# Reading a nanobody interface on a DUF86 domain-containing protein, swap by swap

The target is a DUF86 domain-containing protein from an unclassified Methylocystis, and the binder is a nanobody. Residues are numbered sequentially along each chain.

Target sequence: MKSDRFYLEHIADSIRAIESYVAGGRDVFLRERIIQDAVIRNFEIIGEAAGKLSPELKATAPAPWTKIVAFRNRLIHAYWGVDLFLVWDVISKDLRPLGEEVERLLAKRGE

Starting nanobody: DVQLVESGGGLVQPGGSLRLSCAASESIDDFYSMAWYRQGPGEQRELVAVIRALMPTKYADSVKGRFTISRDNAKNMVYLLMSNLRPEDTAVYYCNRWDGGPWGQGTQVTVSS

Structure prediction before any mutation:
Amino acid sequence: MKSDRFYLEHIADSIRAIESYVAGGRDVFLRERIIQDAVIRNFEIIGEAAGKLSPELKATAPAPWTKIVAFRNRLIHAYWGVDLFLVWDVISKDLRPLGEEVERLLAKRGE
Amino acid sequence: DVQLVESGGGLVQPGGSLRLSCAASESIDDFYSMAWYRQGPGEQRELVAVIRALMPTKYADSVKGRFTISRDNAKNMVYLLMSNLRPEDTAVYYCNRWDGGPWGQGTQVTVSS
């Protein structure tokens, strides 16, 4: 059985990976299939790990874990036609704030 | 392409309230962020409030506690409830989503005694 710390560390790692992959900006992301695929895979990892977090942790943190899981589900069900503008909007508006929340939770659990 | 039409502006006294509406021409995916912006006389357009896909709603410091952004996806509507209005809230208000779509006409809010 894996701990909440295990899943939070994987979420943090995947967030950092996405940030690295999109460092070239929006236009590069929209053109480069390899980057798109790598980003989408990491959002799937994030959603999978978020779904495994304990109910206790989810109740104490303000992050919208249910929406994170739902976003992952949207990406796998949009297999034939992922809306890349939608993905970019989430990257640009939510990713860093989510990463900061995950880091805060990890710091608390390191005590 | 989605058309966004703002409405509900008007002339109001300081301390008053207004509810702005943003009607979308078609359904907007729940995971798109939606935002209200404003542009005062001679000023640059500034973000007022944003509903984000994953993280909690965020407000500009100047409007926290006075404004509330909300959305009704069943009606393709985004709202901005403004209370305790001040003269510095005078501006043209715009709604938008962050995929680079064009700006609408906006709706004028004027707060004066």
């Amino acid at each position: 059985m894996k701990s909440d710390r295990f899943y939070l560390e994987h979420i943090a790692d995947s967030i950092r990976a996405i940030e690295s992959y999109v460092a070239g900006g929006r236009d590069v992301f929209l053109r480069e299939r390899i980057i798109q695929d790598a980003v989408i895979r990491n959002f799937e990892i994030i959603g999978e790990a978020a779904g495994k977090l304990s109910p206790e942790l989810k109740a104490t943190a303000p992050a919208p874990w249910t929406k994170i899981v739902a976003f992952r589900n949207r990406l796998i069900h949009a297999y034939w036609g992922v809306d890349l503008f939608l993905v970019w909007d989430v990257i640009s508006k939510d990713l860093r704030p989510l990463g900061e929340e995950v880091e805060r939770l990890l710091a608390k659990r390191g005590e | 392409d989605v058309q966004l039409v703002e409405s509900g502006g008007g002339l109001v006294q300081p301390g008053g309230s207004l509810r702005l509406s943003c009607a979308a021409s078609e359904s907007i995916d729940d995971f798109y962020s939606m935002a209200w912006y404003r542009q005062g006389p001679g000023e640059q357009r500034e973000l007022v409030a944003v509903i984000r896909a994953l993280m909690p709603t965020k407000y500009a410091d100047s409007v926290k506690g006075r404004f509330t952004i909300s959305r009704d996806n069943a009606k393709n509507m985004v709202y901005l409830l403004m209370s305790n209005l001040r003269p510095e809230d005078t501006a043209v208000y715009y709604c938008n989503r962050w995929d680079g779509g064009p700006w609408g006409q906006g709706t004028q809010v004027t707060v004066s005694s």

Every structure and every binding effect discussed here is a computed prediction, not a laboratory measurement.

## D to G at position 29, F to Y at position 31, S to F at position 33

Problem: The starting nanobody is the first parent. In its CDR1, D29 forms a salt bridge with the target's R74 and touches L86. F31 nestles among the target's A70, F71, R74 and L86, and S33 hydrogen-bonds to D89 through both backbone and side chain. What happens if all three change together?

Solution: The variant underperforms the parent in silico by a wide margin, and the parent stays. The model finds no reliable docked arrangement, so there are no new contacts to read. A likely factor is the lost charge pairing with R74, along with a bulky ring where a small polar serine sat, but the three swaps cannot be separated.

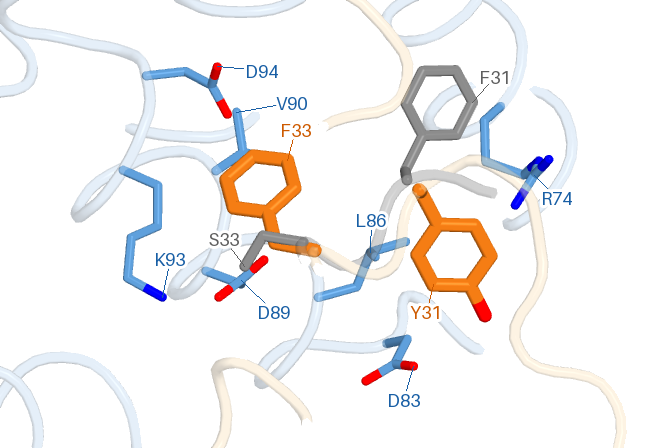
The swaps F to Y at position 31 and S to F at position 33, old side chains gray and new ones orange, laid onto the parent's pose with target residues R74, D83, L86, D89, V90, K93 and D94 in blue. Dashes in these pictures mark polar contacts in a single prediction; some don't hold up in repeat predictions, and the text doesn't count them.

## L to I at position 54, T to P at position 57, W to I at position 98

Problem: In CDR2, the parent's L54 rests against the target's K67, I68, V90 and D94, with a backbone hydrogen bond to D94. T57 has no steady target contact. In CDR3, W98 lies against K93. Can two reshaped greasy side chains and a new proline do better?

Solution: Predicted binding is stronger, and this variant becomes the parent with all three swaps. I54 keeps its backbone bond to D94 and now meets P64 and I68, while I98 still covers K93. The binder's R52 gains a hydrogen bond to the backbone of K93 and contact with D94. Those R52 contacts may contribute, though P57 touches nothing steadily and its share is unclear.

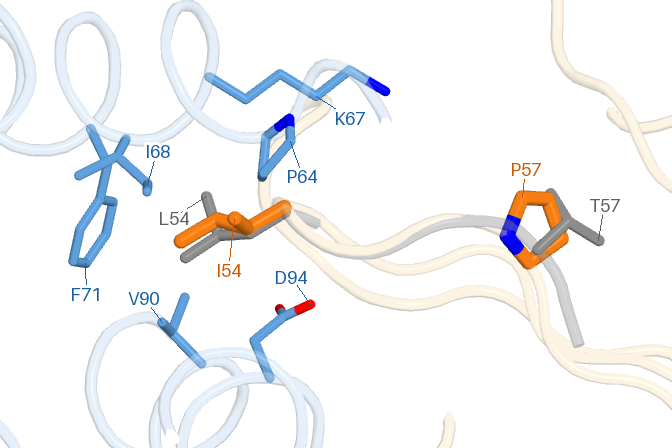
The swaps L to I at position 54 and T to P at position 57, near target residues P64, K67, I68, F71, V90 and D94.

## S to G at position 33, P to I at position 56

Problem: The parent's S33 holds the target's D89 with backbone and side chain. P56, in CDR2, only grazes P62. What if the first loses its side chain and the second becomes a flexible hydrophobic one?

Solution: The pair is predicted to be severely damaging, so the parent is unchanged. No trustworthy pose emerges. Glycine cannot supply the side-chain hydrogen bond to D89, which may matter here, but the effect of I56 is not isolated.

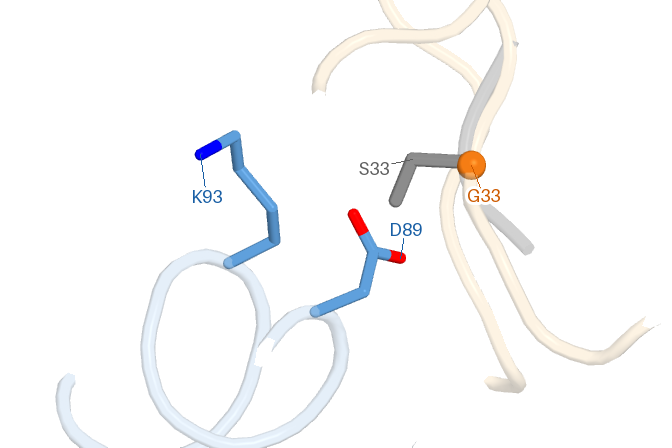
The swap S to G at position 33, laid onto the parent's pose near target residues D89 and K93.

## A to G at position 53, M to F at position 55, I to E at position 98

Problem: Two CDR2 neighbors, A53 and M55, each make a backbone hydrogen bond to the target's D94, and M55 also covers D94, P97 and L98. I98 rests on K93. Would a smaller residue, a larger aromatic and an acid facing that lysine improve matters?

Solution: This variant underperforms in silico, and the parent holds its place. Some contacts look attractive: F55 adds A63 and P64 while keeping its backbone bond, E98 forms a salt bridge with K93, and I54 reaches F71. Yet G53 merely skims K67 and D94, and R52 no longer touches D94. Perhaps loosened contact with D94 outweighs the gains; a new salt bridge does not guarantee a better prediction.

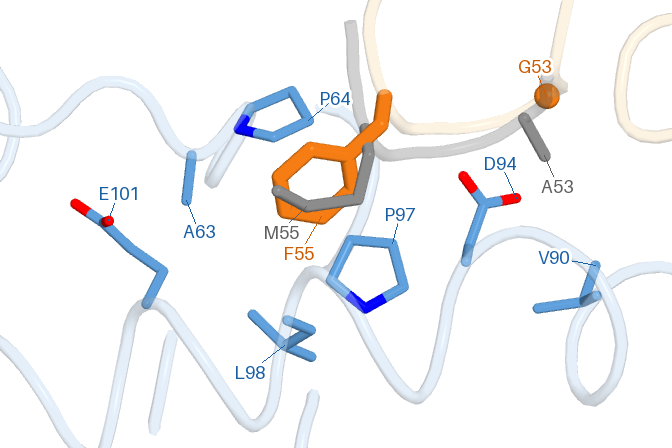
The swaps M to F at position 55 and A to G at position 53, near target residues A63, P64, V90, D94, P97, L98 and E101.

## I to L at position 54, I to W at position 98

Problem: The parent's I54 touches the target's P64, I68 and D94, with its backbone bonded to D94. I98 sits on K93. Both positions now return to their starting residues, while P57 remains. Is that a step back?

Solution: No: the variant outperforms the parent in silico and replaces it. L54 regains K67, I68, V90 and D94, W98 settles against F85 and D89, and S33 adds a hydrogen bond to K93. This parent differs from the starting nanobody only by P57, so the two successive gains suggest that the proline itself helps. Its contacts do not say why; a stiffer loop is one possibility.

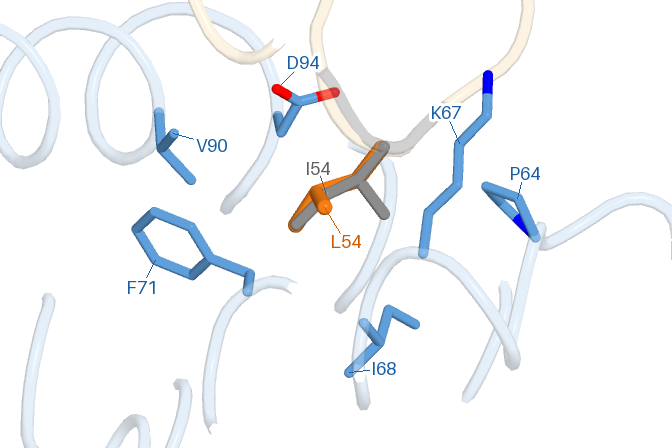
The swap I to L at position 54, near target residues P64, K67, I68, F71, V90 and D94.

## D to G at position 29, M to E at position 55

Problem: D29 pairs with the target's R74 and touches L86. M55 lies over D94, P97 and L98. What follows when one negative charge leaves CDR1 and another enters CDR2?

Solution: The exchange is predicted to destabilize the complex strongly, and the parent stays. The model offers no dependable pose. Charge gives a plausible reading: G29 cannot pair with R74, and E55 would bring a negative charge toward the negative D94.

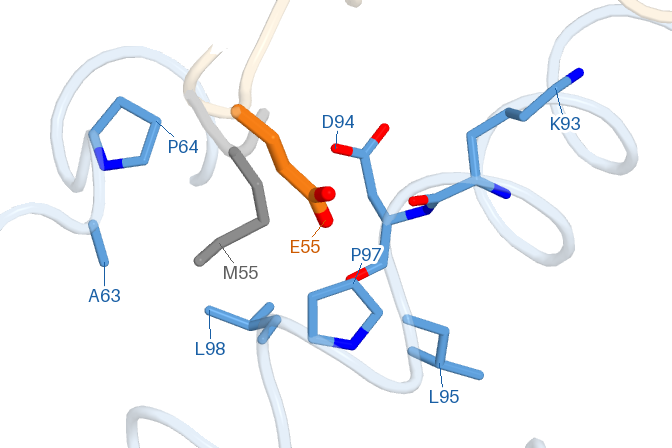
The swap M to E at position 55, laid onto the parent's pose near target residues A63, P64, K93, D94, L95, P97 and L98.

## D to S at position 30, F to K at position 31, R to E at position 52

Problem: D30 has no steady target contact. F31 fills the patch formed by the target's A70, F71, R74 and L86. R52, in CDR2, hydrogen-bonds to the backbone of K93 and lies along K93 and D94. How does the interface take two changes of charge at the contact positions?

Solution: Predicted binding is far weaker, so nothing is carried forward. The docked position cannot be assigned with confidence. K31 would put a positive charge near R74, and E52 a negative one near D94, so repulsion is a reasonable suspect at both sites.

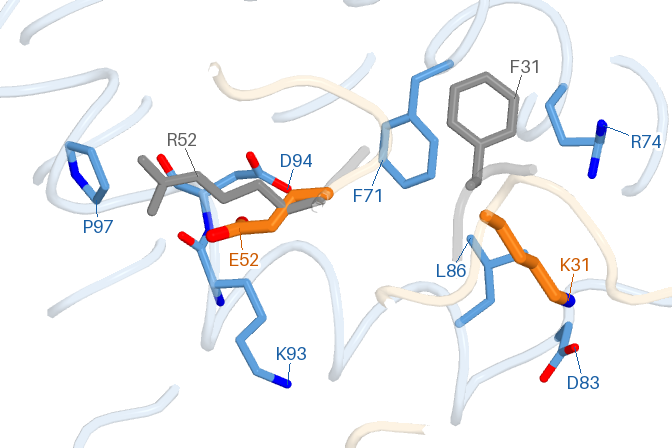
The swaps F to K at position 31 and R to E at position 52, laid onto the parent's pose near target residues F71, R74, D83, L86, K93, D94 and P97.

## Y to D at position 32, A to G at position 53

Problem: The parent's Y32 hydrogen-bonds to the target's D83 and to the backbone of L86, and its ring meets F85, L86 and D89. A53 makes a backbone bond to D94. Can an acid replace the tyrosine while glycine replaces the alanine?

Solution: The variant falls far below the parent in silico, and the parent remains. D32 ends up close to D89, negative beside negative. G53 shifts its backbone bond to K67, and L54 gains F71, but S33 and R52 lose their hydrogen bonds to K93. Like-charge repulsion at position 32 probably contributes.

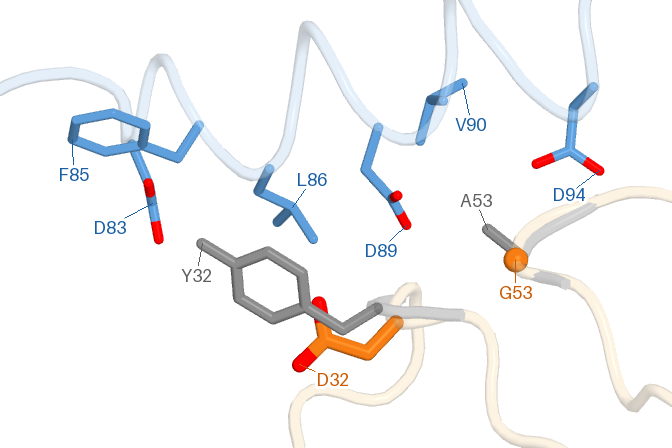
The swaps Y to D at position 32 and A to G at position 53, near target residues D83, F85, L86, D89, V90 and D94.

## F to L at position 31, Y to R at position 32, S to G at position 33

Problem: Three neighboring CDR1 residues change at once. F31 covers the target's A70, F71, R74 and L86; Y32 engages D83, F85, L86 and D89; S33 bonds to D89 and, through its side chain, to K93. Could a smaller hydrophobic, a positive charge and a bare glycine share the same work?

Solution: Together they are predicted to be highly damaging, and the parent is kept. L31 retains most of its patch but leaves A70, R32 touches only L86, and G33 keeps just the backbone bond to D89. A new salt bridge from D30 to R74 does not rescue the prediction. The loss of tyrosine's aromatic and polar contacts may weigh heavily, although the swaps are not separated.

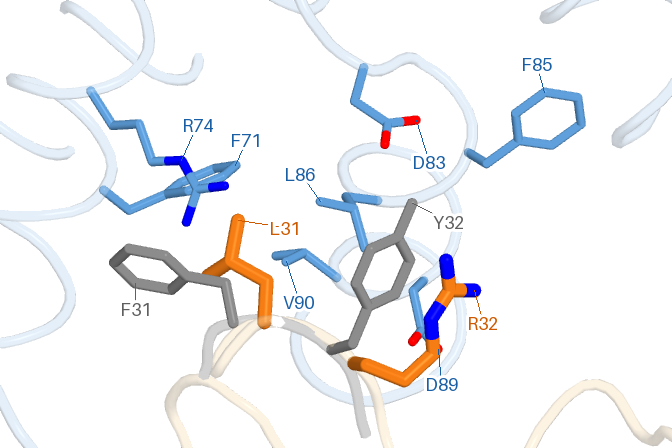
The swaps F to L at position 31 and Y to R at position 32, near target residues F71, R74, D83, F85, L86, D89 and V90.

## S to T at position 33, R to N at position 52

Problem: S33 bonds to the target's D89 and K93, while R52 bonds to the backbone of K93 and lies against K93 and D94. Threonine keeps serine's hydroxyl, and asparagine stays polar but is shorter and uncharged. Is that similarity enough?

Solution: Apparently not: predicted binding is much weaker, and the parent stands. T33 preserves both bonds to D89 but not the one to K93. N52 makes only passing contact with K67, K93 and D94. Asparagine's shorter, neutral side chain probably cannot replace arginine here, though threonine may share the blame.

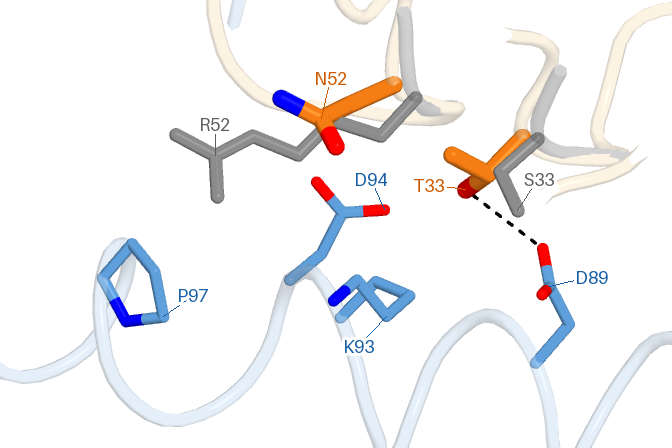
The swaps S to T at position 33 and R to N at position 52, near target residues D89, K93, D94 and P97.

## D to S at position 29, L to F at position 54

Problem: D29 makes the salt bridge to the target's R74 and touches L86. L54 covers K67, I68, V90 and D94. Suppose the acid becomes a neutral polar residue and the leucine a larger aromatic one. Which matters more, charge or added surface?

Solution: The variant is predicted to destabilize the complex by a large margin, and the parent carries on. F54 keeps every leucine contact and adds F71. S29 still hydrogen-bonds to R74, but the salt bridge is gone, as is S33's bond to K93. The lost charge pairing is a plausible cause, since contact at position 54 actually grows.

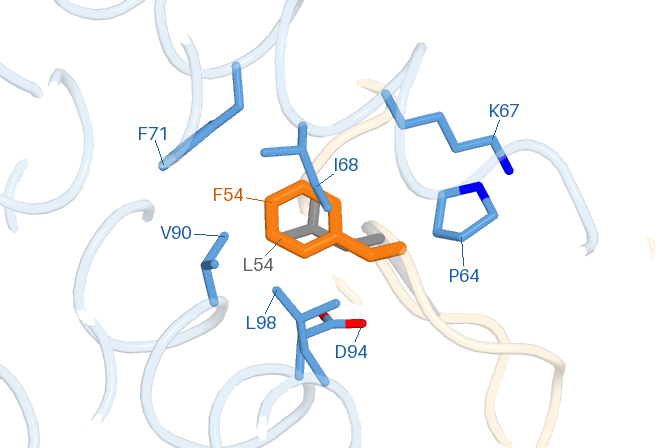
The swap L to F at position 54, near target residues P64, K67, I68, F71, V90, D94 and L98.

## L to I at position 54, W to G at position 98

Problem: L54 sits on the target's K67, I68, V90 and D94, and W98 lies against F85 and D89. Now isoleucine returns at position 54, and the tryptophan loses its whole side chain. What does the interface do without that ring?

Solution: The change is predicted to be advantageous, and both swaps enter the parent. I54 meets P64, I68 and D94 and keeps its backbone bond; G98 only skims D89 and K93; Y32 adds contact with D83. The contacts do not fully explain the gain. However, this parent differs from the earlier one carrying I54, P57 and I98 only at position 98, and it ranks higher, so glycine seems preferable to isoleucine there.

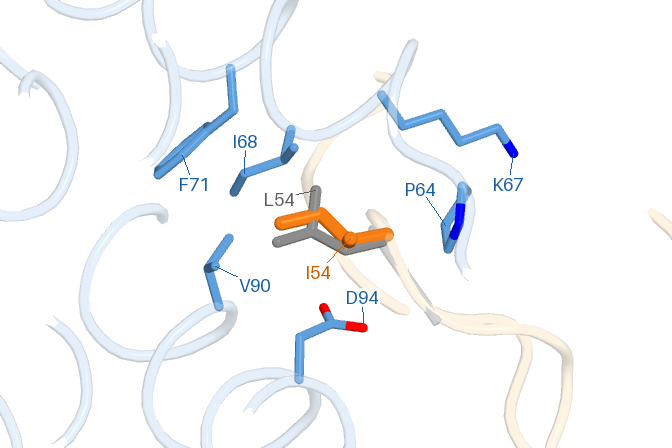
The swap L to I at position 54, near target residues P64, K67, I68, F71, V90 and D94.

## I to L at position 54, M to F at position 55

Problem: The parent's I54 touches the target's P64, I68 and D94, and M55 covers D94, P97 and L98. Both have backbone bonds to D94. Does leucine beside a phenylalanine make a better greasy pair?

Solution: The variant underperforms in silico, so the parent is retained. Both backbone bonds survive. L54 exchanges P64 for K67, and F55 picks up P64, but R52 loses its contact with D94. That loss may contribute; the direct contacts of the swapped residues offer no clear explanation.

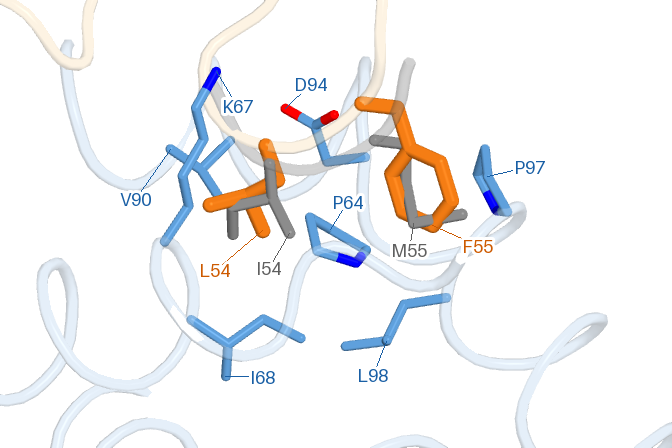
The swaps I to L at position 54 and M to F at position 55, near target residues P64, K67, I68, V90, D94, P97 and L98.

## S to K at position 33, I to M at position 54

Problem: S33 is small and bonds to the target's D89 and K93. I54 rests on P64, I68 and D94. Will the site accept a long, positively charged chain at the first position and a flexible hydrophobic one at the second?

Solution: Predicted binding drops sharply, and the parent is untouched. No convincing pose is recovered. K33 would add bulk and place a positive charge near K93, a likely difficulty even with D89 nearby, but M54 cannot be cleared of blame.

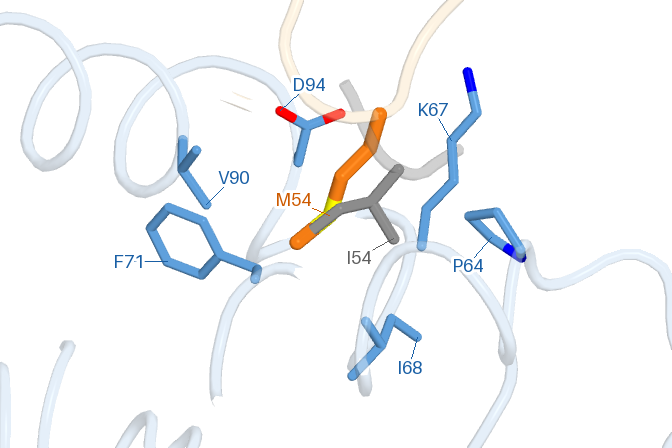
The swap I to M at position 54, near target residues P64, K67, I68, F71, V90 and D94.

## F to S at position 31, A to M at position 53

Problem: F31 fills the patch of the target's A70, F71, R74 and L86, while A53 offers a backbone bond to D94. Could hydrophobic contact removed from CDR1 be made up in CDR2?

Solution: Only in part: the variant is predicted to destabilize the complex, and the parent stays. S31 hydrogen-bonds to R74 and touches L86 but leaves A70 and F71. M53 reaches F71 and V90 yet loses the bond to D94. D29 also leaves L86, and Y32 its packing contact with D83. Serine's small polar side chain probably suits the greasy patch poorly.

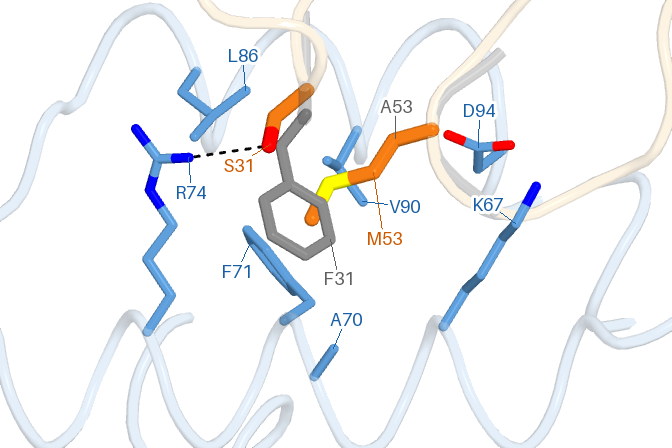
The swaps F to S at position 31 and A to M at position 53, near target residues K67, A70, F71, R74, L86, V90 and D94.

## F to G at position 31, S to T at position 33, M to L at position 55

Problem: The parent's F31 covers the target's A70, F71, R74 and L86, S33 links D89 and K93, and M55 lies on D94, P97 and L98. One swap erases a side chain; the other two are conservative. Does the mixture hold?

Solution: It is predicted to be severely damaging, and the parent remains. The model cannot place this variant reliably. Glycine leaves the hydrophobic patch without its aromatic partner, a plausible major loss, but the other two swaps are not exonerated.

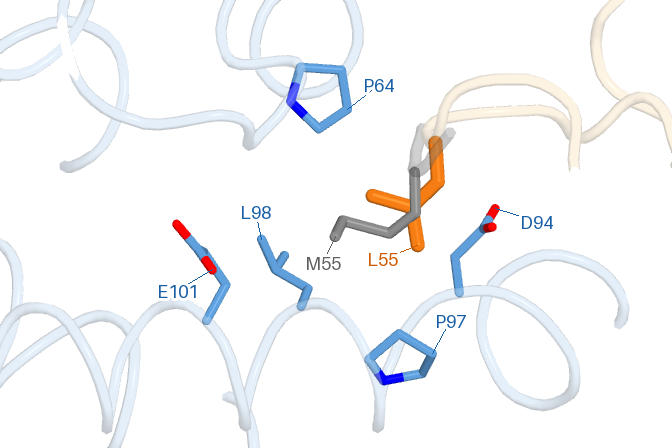
The swap M to L at position 55, near target residues P64, D94, P97, L98 and E101.

## M to N at position 55, D to L at position 99

Problem: M55 covers the target's D94, P97 and L98. In CDR3, the parent's D99 forms a salt bridge with R26 and lies against F85, W88 and D89. What if the greasy residue turns polar and the charged one turns greasy?

Solution: The variant underperforms in silico by a wide margin, leaving the parent in place. Its pose is too uncertain to interpret. L99 cannot pair with the positive R26, and N55 is a poorer match for P97 and L98; either or both may be responsible.

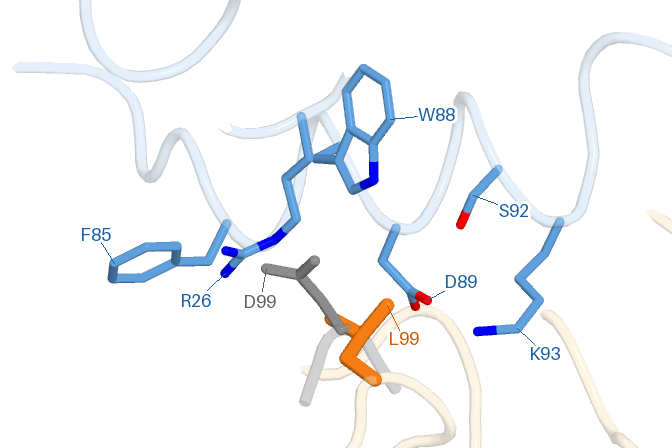
The swap D to L at position 99, laid onto the parent's pose near target residues R26, F85, W88, D89, S92 and K93.

## Y to F at position 32, S to Q at position 33

Problem: Y32 bonds to the target's D83 and to the backbone of L86, with its ring against D83, F85, L86 and D89. S33 bonds to D89 and K93. Phenylalanine keeps the ring but drops the hydroxyl; glutamine is polar but longer. Is the ring enough?

Solution: Predicted binding is far weaker, and the parent is kept. F32 only brushes L86. Q33 bonds to the backbone of D89 and to D94, but D29 leaves L86 and R52 loses its bond to K93 and its contact with D94. The missing hydroxyl is a likely part of the problem, though Q33 may also disturb the fit.

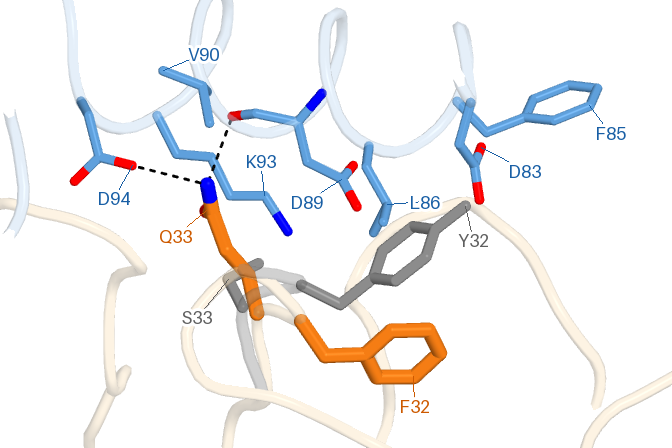
The swaps Y to F at position 32 and S to Q at position 33, near target residues D83, F85, L86, D89, V90, K93 and D94.

## The best design

The overall best is the parent established by L to I at position 54 with W to G at position 98. Relative to the starting nanobody, it carries I54, P57 and G98, and its predicted binding is far stronger.

Final nanobody: DVQLVESGGGLVQPGGSLRLSCAASESIDDFYSMAWYRQGPGEQRELVAVIRAIMPPKYADSVKGRFTISRDNAKNMVYLLMSNLRPEDTAVYYCNRGDGGPWGQGTQVTVSS

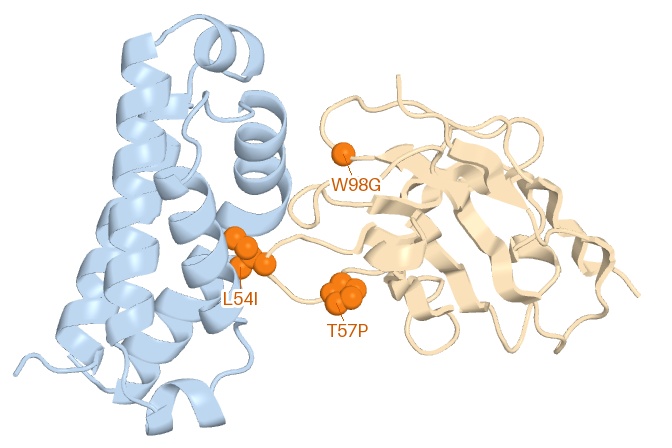
The whole final complex, with the target pale blue, the binder pale orange, and the side chains that differ from the start shown as orange spheres.

## What this target wants from a binder

The predictions favor a CDR1 that combines charge, aromatic surface and a small polar residue. At position 29, an acid suits the target's R74; both glycine and serine appear only in variants that fare far worse. At position 31, phenylalanine suits the patch of A70, F71, R74 and L86, and no replacement tried there comes out ahead. Position 32 favors tyrosine, whose ring and hydroxyl both find partners. Position 33 favors serine, close to D89 and K93. Because these swaps always came in company, the individual costs remain uncertain.

In CDR2, the predictions favor a positive, long arginine at position 52, a small alanine at 53 and a hydrophobic methionine at 55, all around the target's D94. Position 54 wants a hydrophobic residue; isoleucine and leucine both occur in successful parents, so their order is unsettled. Proline at 57 seems helpful without touching the target. In CDR3, D99 is worth keeping opposite R26, while position 98 appears to need no large side chain.

What to avoid, on these predictions, is negative charge near D89 or D94, positive charge near R74, and the assumption that a bigger side chain or one extra contact must improve binding.